# Mutating a minibinder against a Bacteroidota four-helix bundle protein

The target was a four-helix bundle protein from Bacteroidota.

Target sequence: MRNFKELKIWQKGFQIAINCFRITETFPQQEKFGLALQINKSGVSIPSNIAEGSSRSSDKDYNRFIEIALGSSFELETQLLIAREVKYGNQELIGNTLAILTEEEKMITAFRETLTTAEKPQAKS

Starting minibinder: DDDDDDDDEEYEELIKQMKEQFKVLDNLIKMFEYIDRIPAEDGDDETEEFKEIFEELLERQFKELEEFIEYIEEFLEKQ

Co-folded model of the target and the binder:
């Protein structure tokens, strides 16, 4: 069993989820069960699916959950861009979270290749 | 007159929002359980810090659910 707490993709996903709750904390009341809820749902989905995938004995199941986490990260990116455009939430925190999310998406993609052994660690120069 | 159609759409949206609230709770609870299942090494304070943060997020989400229930009660009073 892999310790998902040591995975950087989980650590970043966890920080993203925390940031989402802090971002939506100051949303207007009419968005509490709309955009704010959607952001929180997408945010917790990332680390939750990474953790669940790590508990599966099948590499196929593991990859399936990692793909769900990646999809949730794209949903969240869209939702945060909307929040930024309409000026909902702490704008600096949204910007920081978007930067972390972009790195997370790249790291999740690379992690999937490691699971399939398609990526070689000696690919330098 | 024929207000039932508009109320049905609002009712369906409220149900969808409630399901989304429970999905957030479910994901938080699952992550808490998964953290708890991993064997802790001696002096592993990191696991306890993660649990404390998840407990705070769970409390926040329960508070959000309570406020959502009050919102539903106001909707039903106007029926």
């Amino acid at each position: 069993m892999r310790n998902f707490k040591e995975l950087k993709i989980w650590q970043k996903g966890f920080q993203i989820a925390i940031n989402c709750f802090r971002i939506t904390e100051t949303f207007p009341q009419q968005e509490k069960f709309g955009l704010a809820l959607q952001i929180n749902k997408s945010g917790v989905s990332i680390p939750s699916n990474i953790a669940e995938g790590s508990s599966r004995s099948s590499d196929k199941d593991y990859n399936r959950f990692i793909e769900i986490a990646l999809g949730s990260s794209f949903e969240l990116e869209t939702q945060l861009l909307i929040a930024r455009e309409v000026k909902y939430g702490n704008q600096e925190l949204i910007g920081n979270t978007l930067a972390i999310l972009t790195e997370e998406e790249k790291m999740i993609t690379a992690f999937r290749e490691t699971l399939t052994t398609a990526e070689k660690p000696q690919a330098k120069s | 007159d024929d207000d039932d159609d508009d109320d049905d759409e609002e009712y369906e949206e409220l149900i969808k929002q409630m399901k989304e609230q429970f999905k957030v709770l479910d994901n938080l609870i699952k992550m808490f359980e998964y953290i708890d299942r991993i064997p802790a090494e001696d002096g592993d304070d990191e696991t306890e810090e993660f649990k404390e943060i998840f407990e705070e997020l769970l409390e926040r989400q329960f508070k959000e659910l309570e406020e959502f229930i009050e919102y539903i009660e106001e909707f039903l009073e106007k029926q």

All structures and effects on binding described here were computed, not measured.

## Trial 1: I53W/F68Y

Both mutations fell in the binder's second helix, where I53 rested against target I18 and F68 against target F33. Predicted affinity decreased, and the variant could not be placed confidently on the target. Tryptophan's bulk or tyrosine's hydroxyl may have disturbed a hydrophobic contact, but the two effects could not be separated.

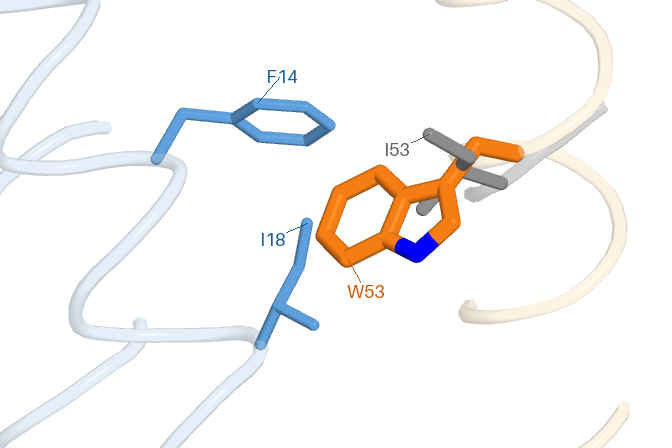
I53W near target F14 and I18, with the variant overlaid on the parent's pose; in the close-ups, old side chains are gray, new ones orange and target residues blue. These views use one predicted model apiece and draw its polar contacts as dashes; some don't hold up in repeat predictions, and the text doesn't count them.

## Trial 2: Y34I

Y34, in the binder's first helix, lay against target F4, A51 and E52. Isoleucine left predicted affinity essentially unchanged, and the starting design remained the parent. The smaller side chain reached F4 and A51 but not E52, suggesting that this site did not need an aromatic ring.

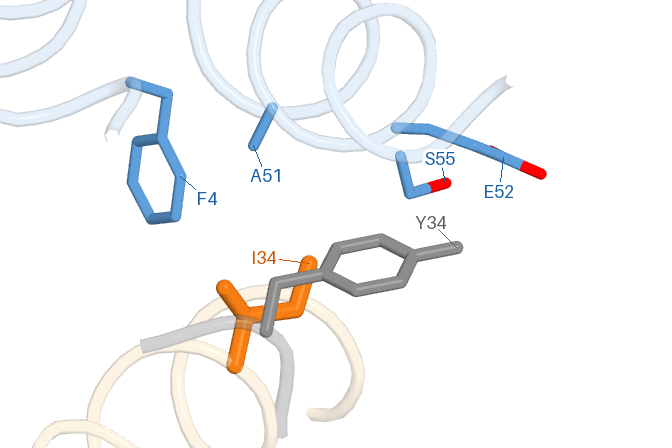
Y34I with target F4, A51, E52 and S55.

## Trial 3: N27D

Midway along the first helix, binder N27 touched target V44 and S48 and hydrogen-bonded to the serine. With aspartate, predicted affinity increased, and this variant became the parent. D27 made the same contacts, while binder R60 lost a hydrogen bond to target T24. A carboxylate can be a stronger hydrogen-bond acceptor than an amide, but the contacts alone did not explain the gain.

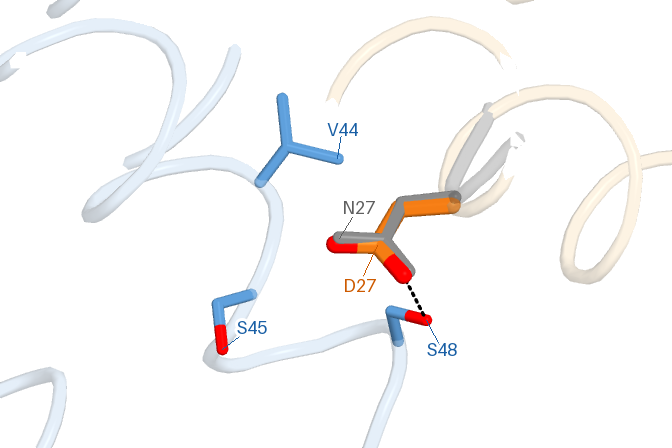
N27D with target V44, S45 and S48.

## Trial 4: E46I

Binder E46, early in the second helix, had no persistent contact with the target. Predicted affinity held steady with isoleucine, and the mutation was not kept. I46 found no lasting partner either, so the added hydrophobic surface apparently went unused.

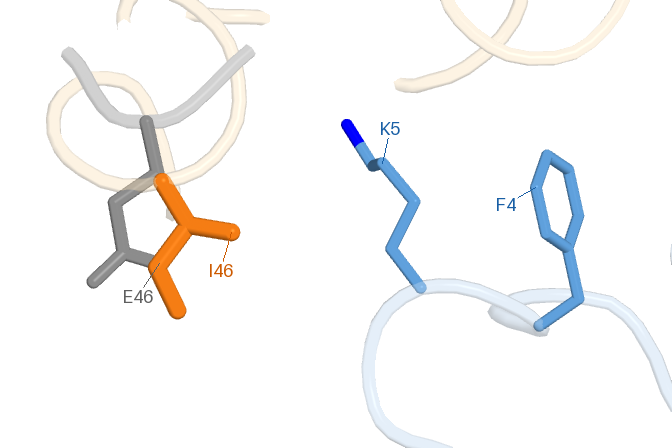
E46I with target F4 and K5.

## Trial 5: E64R

This mutation reversed the charge of binder E64, a second-helix residue lying against target K32. There was no appreciable change in predicted affinity, and the parent stayed. R64 only grazed target T24, E25 and F33, while binder Q17 gained contact with target L37 and binder E67 with F33. Those additions may have offset the loss at K32.

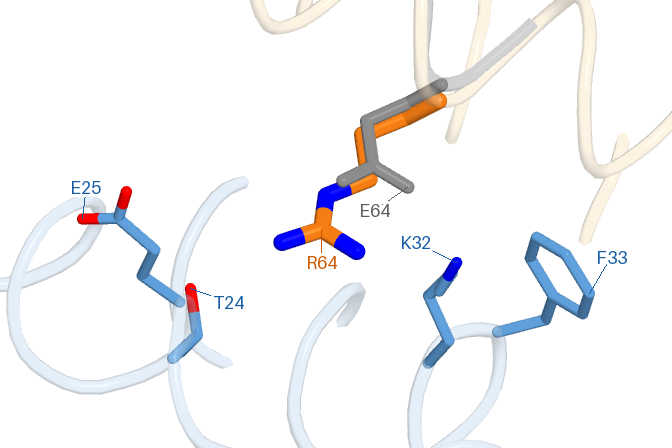
E64R with target T24, E25, K32 and F33.

## Trial 6: Q21W/Y34F

In the parent's first helix, Q21 touched target L37 and Y34 touched target A51. The double mutation decreased predicted affinity and was dropped.

The binder shifted on the target. W21 only brushed K32, F33 and L37, while F34 met M1, W10 and A51. New contacts appeared elsewhere, including a hydrogen bond from binder E20 to target Q38, but binder F54 lost target W10. Since position 34 had tolerated isoleucine, the bulky tryptophan seemed the likelier cause, though it was not tried alone.

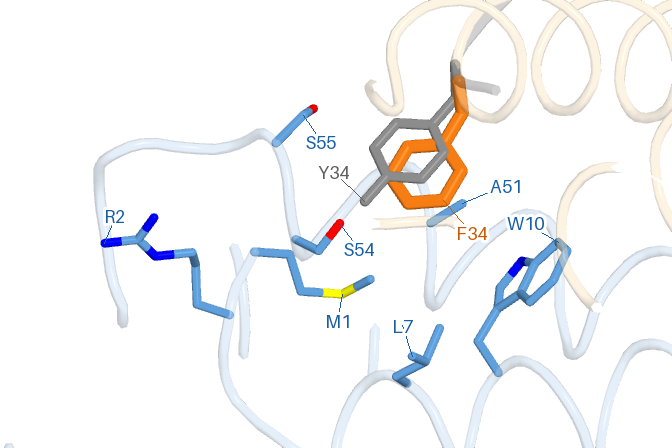
Y34F with target M1, R2, L7, W10, A51, S54 and S55.

## Trial 7: V24Q

Binder V24, in the first helix, sat against target K41. Glutamine decreased predicted affinity sharply, leaving no reliable model of the complex, and was discarded. Lysine has a long hydrocarbon stem beneath its charge, and a small nonpolar residue probably suited that surface better than a longer polar amide.

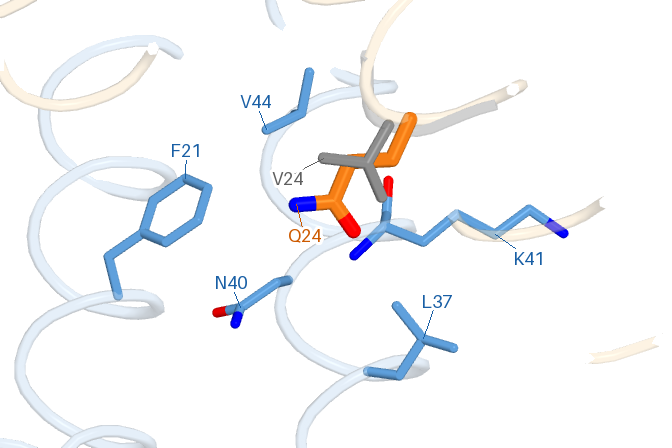
V24Q with target F21, L37, N40, K41 and V44.

## Trial 8: V24Q/I53F/L57S

Here V24Q, at the contact with target K41, was joined by two second-helix mutations. Binder I53 had touched target F14 and I18, and binder L57 target F21. Again there was a large decrease in predicted affinity, with no trustworthy pose, and the parent stood. Serine may have left F21 poorly covered, but V24Q alone had been enough for such a loss, so little could be learned about the other two.

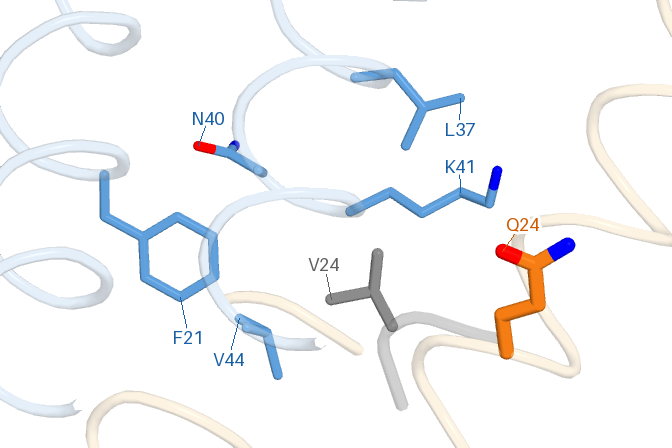
V24Q overlaid on the parent's pose, with target F21, L37, N40, K41 and V44.

## Trial 9: V24I/R60Y

Binder V24 lay against target K41. R60, in the second helix, formed a salt bridge with target E25 but also sat near the like charge of target R22. Predicted affinity increased, and both mutations were carried forward.

I24 contacted N40 as well as K41, Y60 settled against target F21, and binder Q17 picked up target L37. Isoleucine may have filled more space while staying nonpolar, and tyrosine traded mixed electrostatics for an aromatic contact. Either could have supplied the gain.

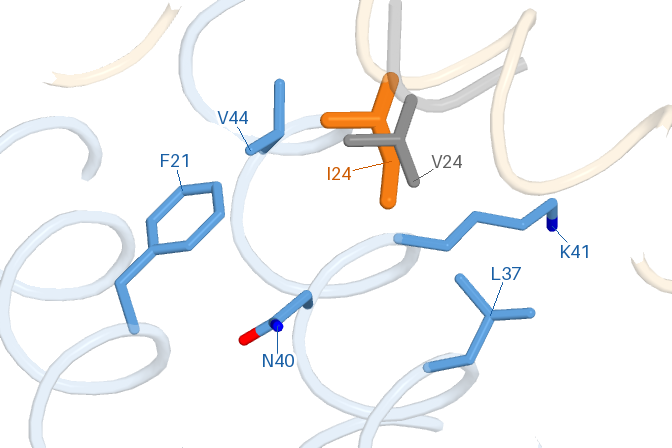
V24I with target F21, L37, N40, K41 and V44.

## Trial 10: F68Q

Late in the second helix, binder F68 rested on F33 in a target loop. Replacing it with glutamine brought a steep decrease in predicted affinity, so phenylalanine stayed.

Q68 still touched F33, but binder Y71 no longer did, and binder Q17 lost its hydrogen bond to the F33 backbone. A new salt bridge between binder E20 and target K41 did not compensate. The F68 ring probably organized a cluster around F33 that involved both binder helices.

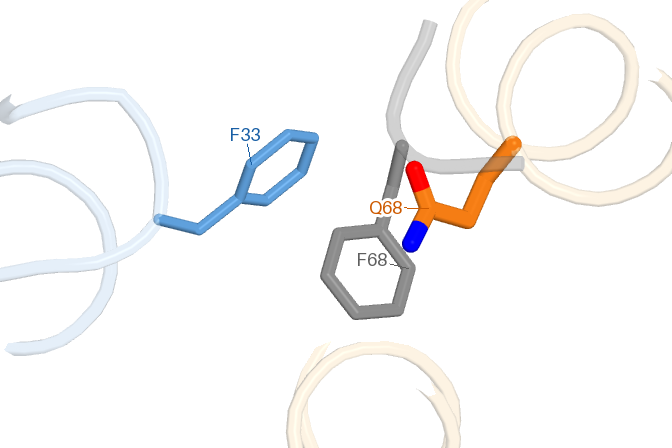
F68Q with target F33.

## Trial 11: Y34M/I38L

In this parent, Y34 contacted target F4, while I38, in the loop between the binder's helices, only skimmed target N3 and K5. The pair increased predicted affinity and gave a new parent. M34 reached both F4 and A51, and L38 sat more firmly against N3 and K5. Methionine's flexibility and leucine's different branching may have improved the fit, although their shares were unresolved.

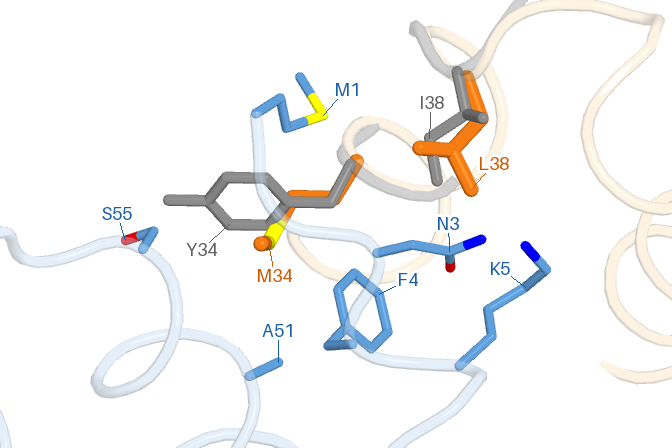
Y34M/I38L with target M1, N3, F4, K5, A51 and S55.

## Trial 12: M34E/F50M/E67Q

Binder M34 touched target F4 and A51. In the second helix, F50 lay across target K5, W10 and F14, and E67 formed a salt bridge with target K32. Predicted affinity hardly moved, and none of the three was adopted.

E34 kept only F4, M50 lost F14, and Q67 replaced the salt bridge with a hydrogen bond. Binder E64 gained packing against K32. Enough contact apparently survived, though opposing effects could have cancelled.

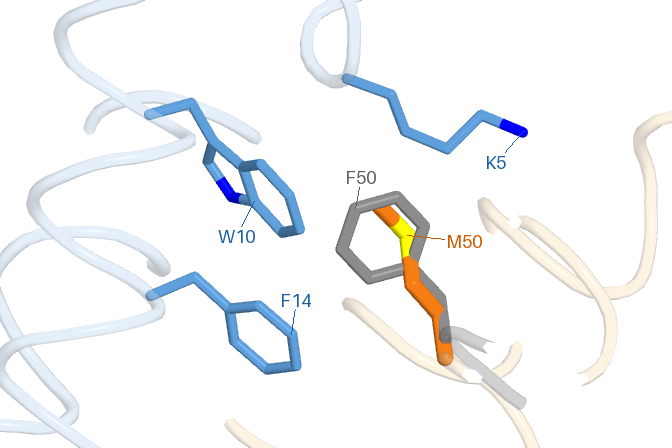
F50M with target K5, W10 and F14.

## Trial 13: E20M/F50Q/I53V

E20, in the binder's first helix, touched target L37 and K41. Binder F50 covered target K5, W10 and F14, and binder I53 met F14 and I18. The variant roughly matched the parent in predicted affinity and was set aside.

M20 added target Q38 to its contacts, and V53 kept both of its partners. Q50 lost F14 but retained W10 and hydrogen-bonded to K5, suggesting that a polar contact could partly replace aromatic packing there.

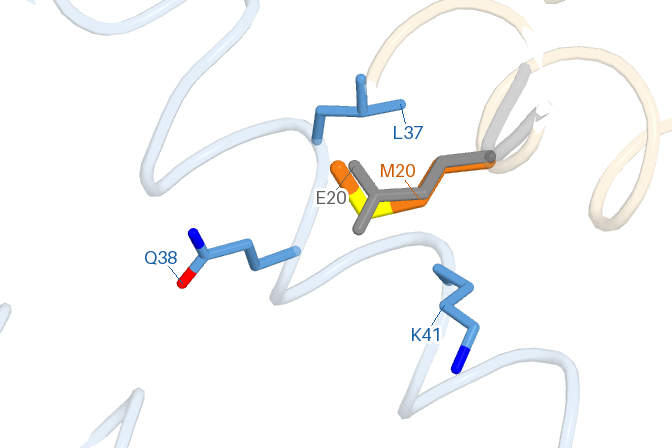
E20M with target L37, Q38 and K41.

## Trial 14: L38K/F54Y/E64N

Binder L38 lay against target N3 and K5, second-helix F54 against target F14, and E64 in a salt bridge with target K32. Together the mutations decreased predicted affinity, leaving the parent in place.

All three new side chains made only glancing contact: K38 with K5, Y54 with F14, and N64 with target F21, F33 and N40. Gains elsewhere, including binder L57 against F14, were insufficient. Repulsion between the lysines or poorer packing at F14 seemed likelier causes than the lost salt bridge, since position 64 had earlier tolerated arginine.

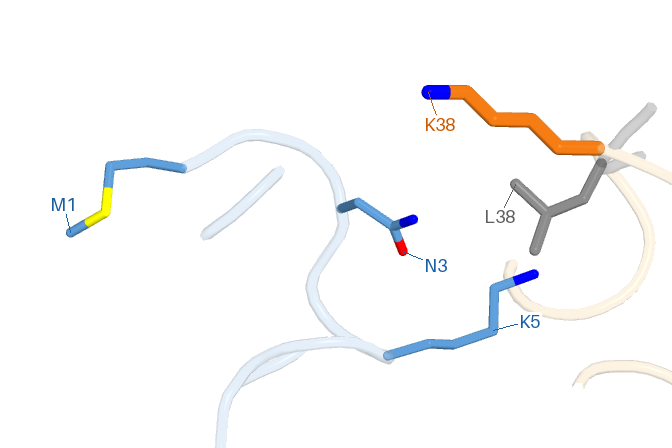
L38K with target M1, N3 and K5.

## Trial 15: D27E/M34R/Q61L

Binder D27 touched target V44 and hydrogen-bonded to S48, M34 contacted target F4 and A51, and second-helix Q61 just reached target F21. Predicted affinity decreased markedly, no dependable pose emerged, and the variant was dropped. Glutamate may have been too long for the S48 bond, or arginine ill-suited to the F4 patch, but no single mutation could be blamed.

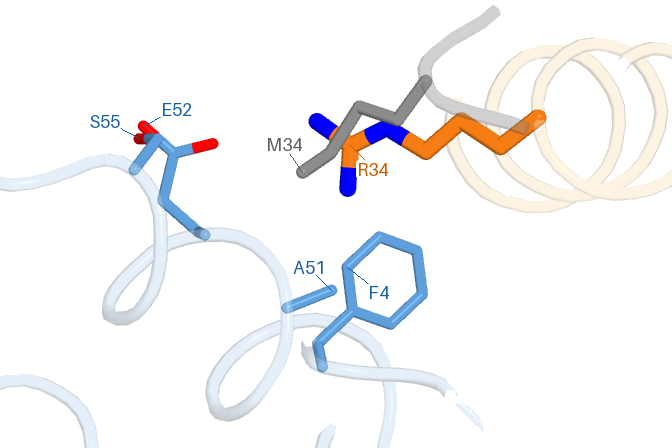
M34R with target F4, A51, E52 and S55.

## Trial 16: I35F/F50Y

I35, near the end of the binder's first helix, touched target F4, while binder F50 spanned target K5, W10 and F14. Predicted affinity stayed about level, and the parent was retained. F35 extended to K5 and W10 as well as F4, whereas Y50 kept W10 and F14 but lost K5. The rings may simply have redistributed contact over the same patch.

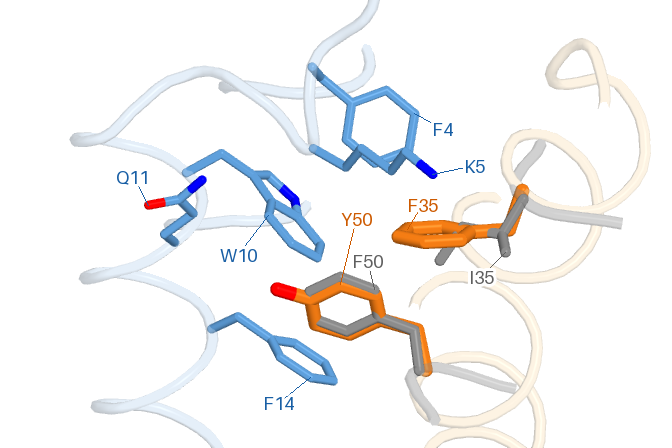
I35F/F50Y with target F4, K5, W10, Q11 and F14.

## Trial 17: E20D/T47N/F50Y

Binder E20 lay against target L37 and K41, second-helix T47 made slight contact with target K5, and F50 covered K5, W10 and F14. This combination increased predicted affinity and became the parent.

D20 kept its packing and added a salt bridge with K41, N47 hydrogen-bonded to K5, and Y50 retained all three partners. Better pairing with the two target lysines was a plausible explanation, particularly as F50Y had brought no gain alongside I35F, but none of the three was tried alone.

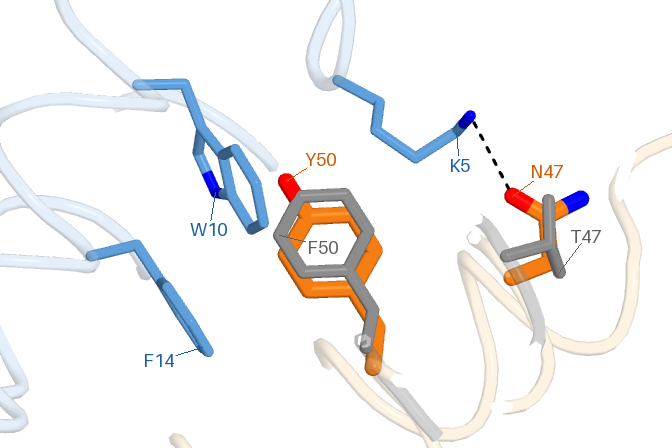
T47N/F50Y with target K5, W10 and F14.

## Trial 18: D20L/M31N/Y71K

Binder D20 touched target L37 and formed a salt bridge with K41. First-helix M31 lay against target W10, P47 and S48, and second-helix Y71 against target F33. A large decrease in predicted affinity followed, with no confident placement of the binder, and the parent was kept. The mutations removed an acidic partner and two largely hydrophobic side chains from separate parts of the interface, so any or all could have been responsible.

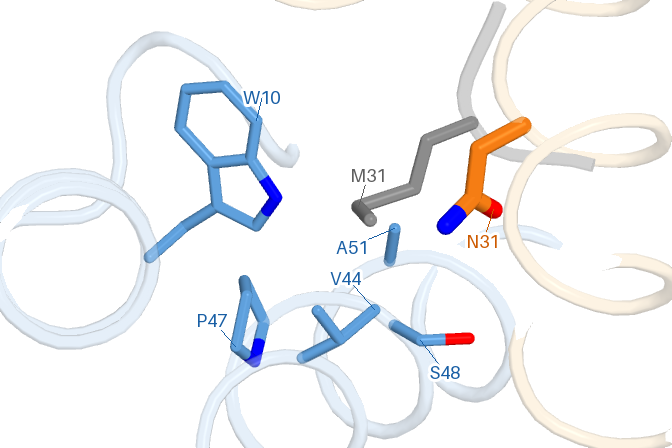
M31N overlaid on the parent's pose, with target W10, V44, P47, S48 and A51.

## What the predictions favored

The best design came from trial 17 and carried E20D/V24I/N27D/Y34M/I38L/T47N/F50Y/R60Y. Its interface was modelled with confidence, and its predicted affinity was far above that of the starting design.

Final minibinder: DDDDDDDDEEYEELIKQMKDQFKILDDLIKMFEMIDRLPAEDGDDENEEYKEIFEELLEYQFKELEEFIEYIEEFLEKQ

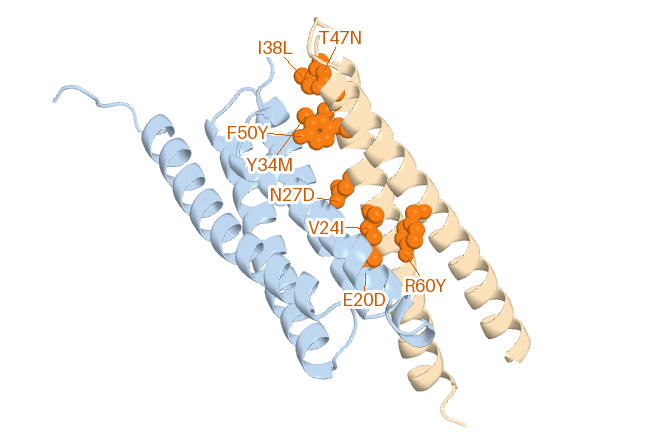
The final complex, with the target pale blue, the binder pale orange and side chains that differ from the start shown as orange spheres.

Along the first helix, the predictions favored a branched nonpolar residue at binder position 24, against target N40 and K41, and aspartate at 27, bonded to target S48. Binder L28 and M31 extended the packing over target V44, P47 and W10. Methionine at 34 and leucine at 38, favored as a pair, fitted around target F4 and K5.

The second helix supplied hydrophobic cover, with Y50, I53, F54, L57 and Y60 running along target W10, F14, I18 and F21. Phenylalanine at 68 appeared central to enclosing target F33, together with binder Y71 and the hydrogen bond from Q17. Acidic or polar binder residues met the target's lysines: D20 at K41, E46 and N47 at K5, and E64 and E67 at K32. Positions 34, 46, 50 and 64 were comparatively forgiving.

The clearest things to avoid were glutamine at 24 or 68, each of which greatly decreased predicted affinity alone. Tryptophan at 21, large aromatics at 53, lysine at 38, a longer acid at 27 and polar replacements at 31, 57 or 71 appeared only in unfavorable combinations, so the predictions argued against them less firmly.